# Designing a minibinder for a Sphingomonas nucleotidyltransferase

Our target is a nucleotidyltransferase family protein from an unclassified Sphingomonas. The site spans helices, strands and loops, mixing hydrophobic side chains with charges and exposed backbone.

Here is the target: MIGADAPAARALADVAAAMRGAHHDWWIIGSAAVMLLGGDTRMADIDLLIDPRDSQGVLARLNVAPLPSDSNERFRSGTFARWTASTMPVEIMADLHVRNDGEWQRVTLTTRRSVSVAGETLYVPERAEMVALLHRFGRSKDLQRARLLTIEP

And here is our starting design, a 90-residue minibinder: SAELVSELKKLFRIPDGESWKGIAKLESEGKASEEVQEIIDELLQLAVEFNLLRYAAEDGNLSEEEIEKGYRELIEKMKELLEKYERINQ

A model of the two together, with the target as the first chain:
């Protein structure tokens, strides 16, 4: 099967290895989650959602500093960092909020599916929850990604 | 290897490269037994491996021999898994 010498598999394995020290649930979300749920989409980066109680430990382990919260009109996070030492960029978020119809809402995930890549275990929301999350994100690319996971009549 | 990719897409019932549709179809049919759920989980795993293998192949990250070996292994596993599913649902 595919090994860690392929860049996407390497980056996913590197994230899983870095998260072995975490004490709370974490998820891959965004385009990488769509791919890990079987959707045919390439990933340019990995979006990693962690528990804020793990933020300090994860960032220290990766030797990255927190960045200012993304202050755009759609998203904000209590913790934001970028890790670029792996084969693909990893964006790290804790306490993620999304704005929909003028209201900021915390992203809280209640399902988790495991996926194995290169001998490492990764976690994503279940398909239905990921589709719902993408609709809450609401960008054109998010809606297209949601369609990749949806059975069309 | 185009023949192998075509065979994998057929096994997953993938028009235009959407590997999830076979998995989503099984989930929507409401097969709830533990044995069926294990098969669905394994199908997802194979679909992810298919995606990763295709992307590595497109990017030139693997030799042609590695790519063809990977596709053949996926086809074998996919066929075995679908046969298991058919036996459970008879």
């Amino acid at each position: 099967m595919i090994g860690a010498d392929a860049p996407a598999a390497r980056a996913l394995a590197d994230v899983a290895a870095a998260m072995r020290g975490a004490h709370h649930d974490w998820w891959i979300i965004g385009s990488a989650a769509v791919m890990l749920l079987g959707g045919d989409t390439r990933m340019a980066d990995i979006d990693l959602l962690i528990d804020p109680r793990d933020s300090q430990g994860v960032l220290a382990r990766l030797n990255v500093a927190p960045l200012p919260s993304d202050s755009n009109e759609r998203f904000r996070s209590g913790t934001f960092a970028r890790w670029t030492a792996s084969t693909m960029p990893v964006e790290i978020m804790a306490d993620l909020h999304v704005r929909n119809d003028g209201e900021w809402q915390r992203v809280t995930l209640t399902t988790r599916r495991s996926v194995s890549v290169a001998g490492e275990t990764l976690y994503v929301p279940e398909r239905a929850e990921m589709v719902a999350l993408l609709h809450r994100f609401g960008r054109s690319k998010d809606l297209q990604r949601a369609r990749l996971l949806t059975i069309e009549p | 290897s185009a023949e192998l990719v075509s065979e994998l897409k057929k096994l997953f019932r993938i028009p235009d490269g959407e590997s999830w549709k076979g998995i989503a179809k099984l989930e929507s049919e409401g097969k709830a037994s533990e044995e069926v759920q294990e098969i669905i989980d394994e199908l997802l795993q194979l679909a992810v491996e298919f995606n990763l293998l295709r992307y590595a192949a497109e990017d030139g990250n693997l030799s042609e021999e590695e790519i063809e070996k990977g596709y053949r292994e996926l086809i074998e596993k996919m066929k075995e898994l679908l046969e298991k599913y058919e036996r459970i649902n008879q």

The binder's third helix lies along the site. Its V48 and L52 meet a hydrophobic patch formed by target M35, L36, V115 and V117, while its charged residues pair with target D40, R42 and R113. All structures and binding effects here are computed rather than measured. Each trial makes substitutions in the best design so far, the incumbent, and is judged against it.

## Trial 1: A47R, Y55F

We begin with A47R and Y55F, and the predicted effect is neutral. Arginine hydrogen-bonds to the backbone of target G38, which alanine only grazed. Phenylalanine still rests on target T41 and R42 but, lacking a hydroxyl, loses the hydrogen bonds to D40 and T41. Gain and loss may cancel, and we keep the starting design.

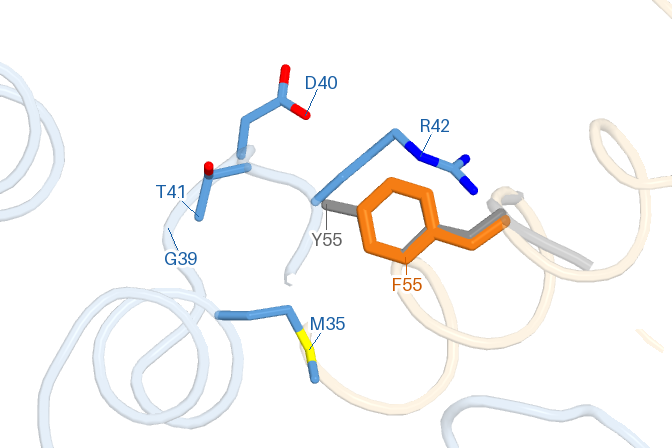
Y55F beside target D40, T41 and R42, with the old side chain gray, the new one orange and target residues blue. Only one of the repeated predictions is pictured each time, with dashes for its possible hydrogen bonds; the text goes by what most predictions agree on, which may be fewer bonds.

## Trial 2: E49L, N51H, A56Y, E73V

Next come E49L, N51H, A56Y and E73V, with a strongly negative predicted effect. Replacing the glutamates largely releases target M1, including a backbone hydrogen bond. Histidine leaves target M35 for G38 and D40, while tyrosine spreads over target I2, A6 and P7. We cannot separate their contributions.

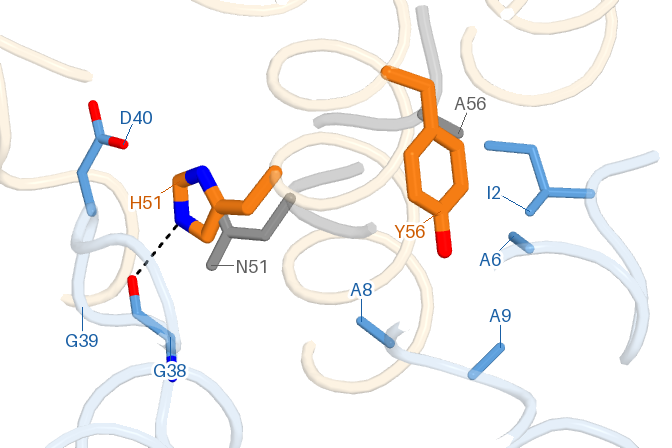
N51H and A56Y with target I2, A6, G38 and D40.

## Trial 3: L44V, N51Y

With L44V and N51Y, the prediction is essentially unchanged. Valine meets target L37 instead of R113. Tyrosine keeps target M35, covers the G38 to D40 loop and moves the backbone hydrogen bond from G39 to G38. The wider coverage brings this pair no net gain.

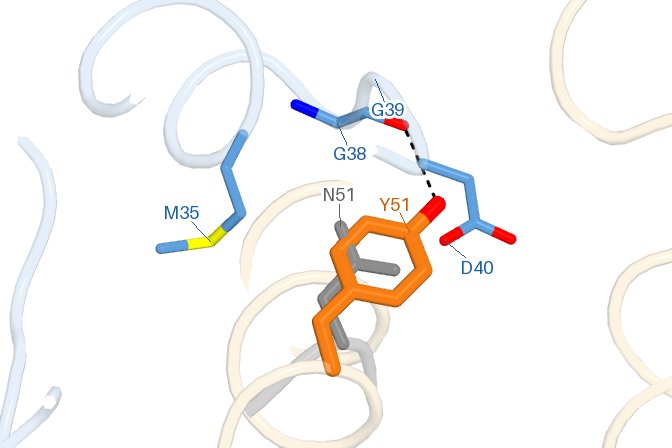
N51Y near target M35, G38, G39 and D40.

## Trial 4: L52A, L62I

For L52A and L62I, the predicted effect is strongly negative. Binder L52 nestled among target I2, M35 and V117, and alanine holds none of them. Position 62, in a binder loop, had little contact to lose, so the lost hydrophobic packing at 52 is the likelier cause.

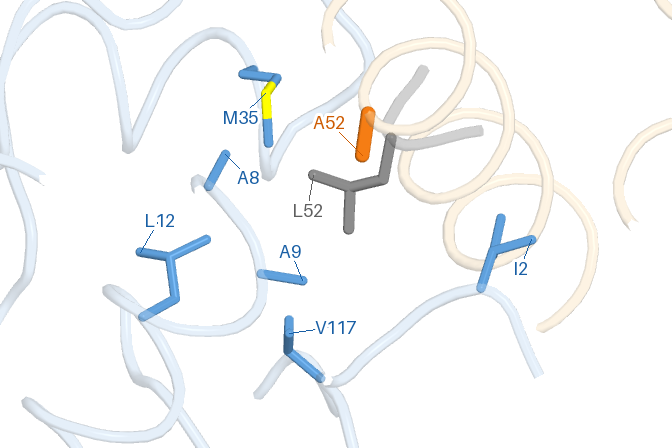
L52A facing target I2, M35 and V117.

## Trial 5: E27K, V48I

Now take E27K and V48I: the predicted effect is positive, and both enter the incumbent. Lysine, on the binder's second helix, gives up salt bridges to target R113 and R127. Isoleucine stays on target L36 and V115, where its extra carbon may fit more snugly. Binder E18 also reaches target G39 and D40, so the source of the gain is uncertain.

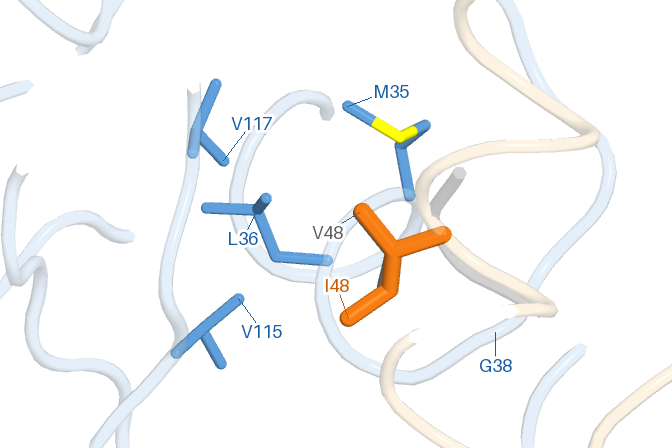
V48I among target M35, L36, V115 and V117.

## Trial 6: L46I, A56E

L46I and A56E have a large negative predicted effect. Binder position 46 stays off the interface. Glutamate contacts target A6 and hydrogen-bonds to the A8 backbone, but placing a charge among these nonpolar residues may be costly. Meanwhile binder E18 loses its contacts, and binder K27 approaches the like-charged target R113.

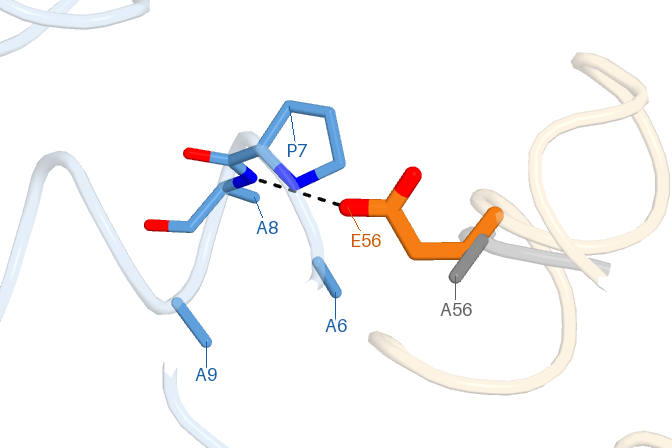
A56E next to target A6, P7 and A8.

## Trial 7: S19P, E49Q, R54H, E73G

Combine S19P, E49Q, R54H and E73G, and the predicted effect is negative. Proline gains contact with target D40, but histidine loses arginine's salt bridge to it. Glutamine and glycine both let go of target M1. Either loss could matter.

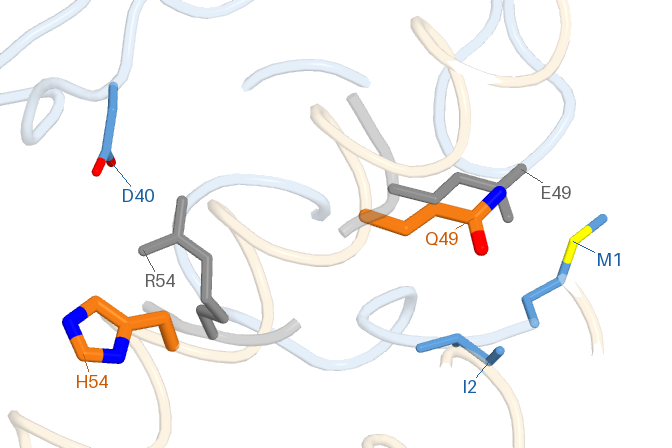
E49Q and R54H with target M1, I2 and D40.

## Trial 8: K27E, L43R

K27E and L43R give a positive predicted effect, and we carry both forward. The pose shifts. The restored glutamate pairs with target R113, though it lies near the like-charged E126, while arginine just brushes target P153. Binder L44 settles onto target L37 and R113. Since position 27 has now changed in both directions within favorable pairs, we cannot credit its charge alone.

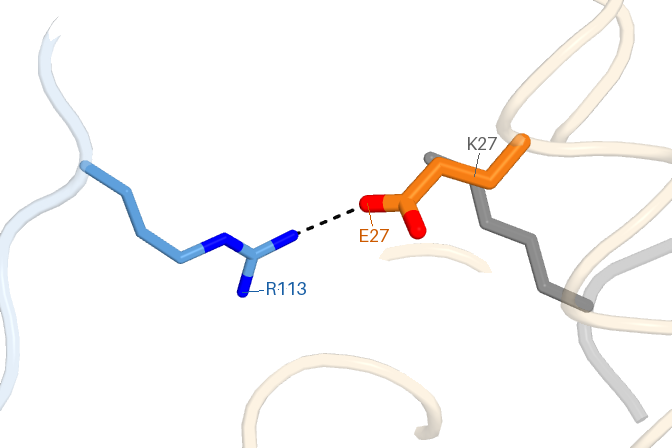
K27E near target R113, with the old binder laid onto the new pose.

## Trial 9: L26M, Q45E

What about L26M and Q45E? The predicted effect is negative. Binder position 26 has no lasting contact either way. Glutamine hydrogen-bonded to the backbone of target S116, which glutamate hardly reaches, plausibly because a carboxylate cannot replace an amide donor. Binder I48 and L52 also lose some packing.

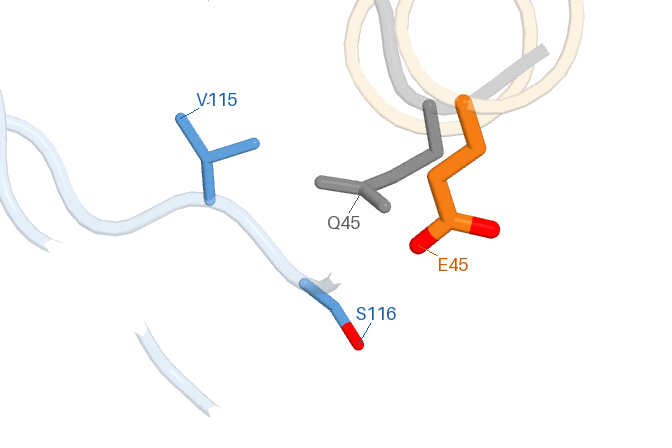
Q45E alongside target V115 and S116.

## Trial 10: I48Q, E58Q, E66F, K69I

The predicted effect of I48Q, E58Q, E66F and K69I is sharply negative. Binder Q48 hydrogen-bonds to the backbone of target L36 but loses V115, leaving a polar group in hydrophobic surroundings. E58Q removes a salt bridge to target R42, K69I loses target I2, and the phenylalanine only skims the target. Several losses may add up.

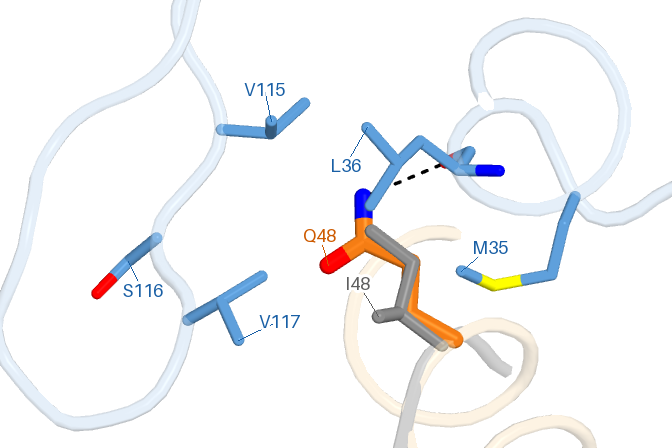
I48Q amid target L36, V115 and V117.

## Trial 11: R13F, N51R, L52F, K69V

We try R13F, N51R, L52F and K69V, and get a strongly negative predicted effect. Binder F52 keeps leucine's partners and adds target A9, while binder R51 keeps target M35 and hydrogen-bonds to G38 instead of G39. Valine loses target I2, and binder F13 scarcely reaches target E152. Crowding is possible, but the contacts do not explain so large a drop.

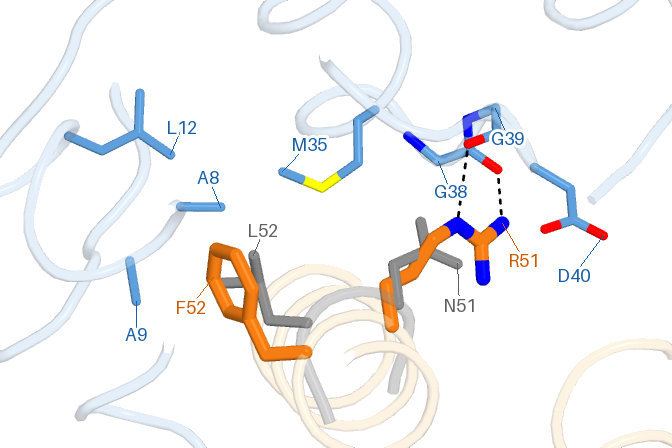
L52F and N51R with target A8, A9, M35 and G38.

## Trial 12: L44F, Q45R

For L44F and Q45R, the predicted effect is large and negative. Leucine lay against target L37 and R113, and glutamine bonded to target S116. The variant has no reliable placement, so we cannot read its contacts. Perhaps the larger side chains do not fit.

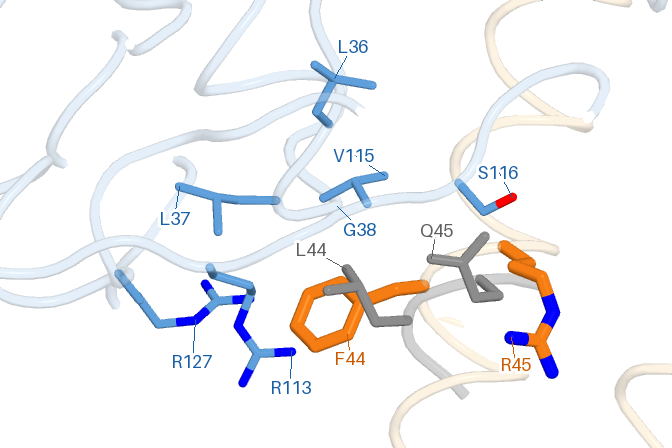
L44F and Q45R with target L37, R113 and S116.

## Trial 13: I48K, N61E

I48K and N61E produce a strongly negative predicted effect. Lysine still lies on target L36 and V115 and hydrogen-bonds to the S116 backbone, while binder Q45 loses its own bond there. Glutamate rests on target P7. A charge in the hydrophobic patch is a plausible cost, echoing the polar I48Q.

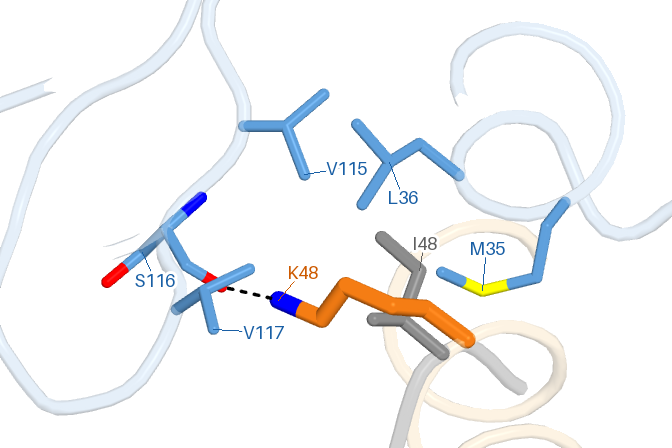
I48K beside target L36, V115 and S116.

## Trial 14: L52V, R54Y, D59E, N61Y

With L52V, R54Y, D59E and N61Y, the predicted effect is heavily negative. These shorten the leucine facing target M35 and V117, alter the salt-bridge partners of target D40 and R42, and enlarge a binder loop residue. No dependable pose emerges, so the cause remains open.

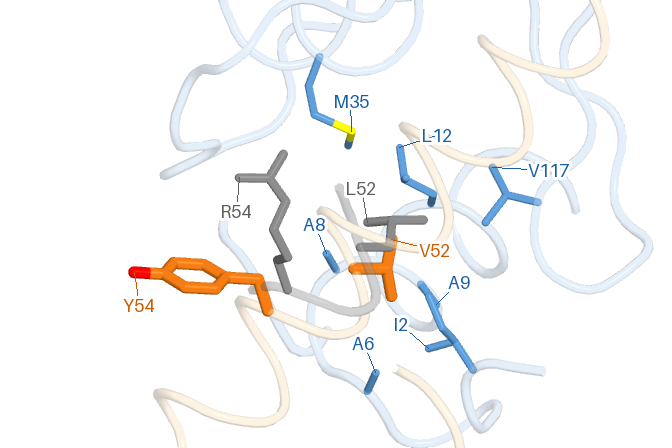
L52V and R54Y with target A8, M35 and V117.

## Trial 15: A47R, L53A, Y55W, N61Y

Together, A47R, L53A, Y55W and N61Y have a positive predicted effect, and all join the incumbent. Where alanine only grazed target G38, arginine hydrogen-bonds to the backbones of G38, E152 and P153, despite the nearby positive R127. Binder A53 sits against target I2. Tryptophan retains packing on target T41 and R42 without the old hydrogen bonds, and binder Y61 covers target A6 and P7, which asparagine merely brushed. A47R and N61Y each appeared earlier in sets that brought no gain, so context probably matters.

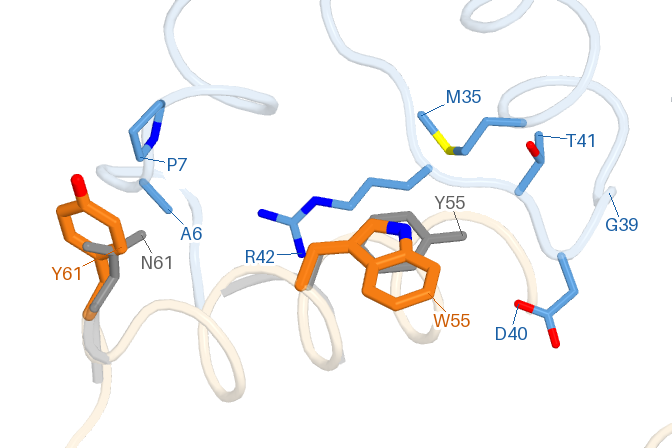
Y55W and N61Y with target A6, P7, T41 and R42.

## Trial 16: E49L, G70R

E49L with G70R has a negative predicted effect. Arginine reaches target M1 and I2 and hydrogen-bonds to the M1 backbone, where glycine made little contact. But binder positions 49 and 52 both lose target M1, so the new contact may displace more useful ones.

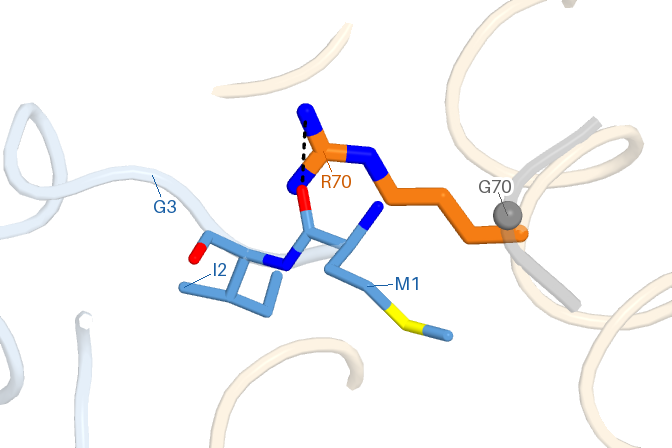
G70R by target M1, I2 and G3.

## What this target wants

The best design comes from trial 15 and is predicted to bind far better than the start. It carries L43R, A47R, V48I, L53A, Y55W and N61Y, with E27 restored.

Here is its sequence: SAELVSELKKLFRIPDGESWKGIAKLESEGKASEEVQEIIDERLQLRIEFNLARWAAEDGYLSEEEIEKGYRELIEKMKELLEKYERINQ

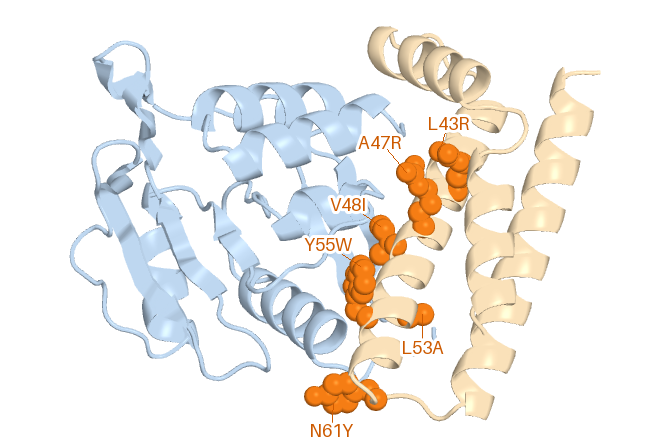
The final complex, with the target pale blue, the binder pale orange and side chains that differ from the start as orange spheres.

Because substitutions always came in groups, our lessons are inferences. The predictions favor a helix with an aliphatic center: binder I48 on target L36 and V115, L52 on target M35 and V117, and leucine or valine at 44. Around it, they favor hydrogen-bond donors at binder 45, 47 and 51 for the target's exposed backbone, and aromatic rings at binder 55 and 61, over target T41 and P7 respectively.

They also favor keeping complementary charges: binder R54 for target D40, binder E58 and D59 for target R42, and binder D41 for target R113. Avoid what recurs in the poorer predictions: polar residues at binder 48, smaller or bulkier ones at 52, larger ones at 56, and replacements for binder Q45, E49 or R54.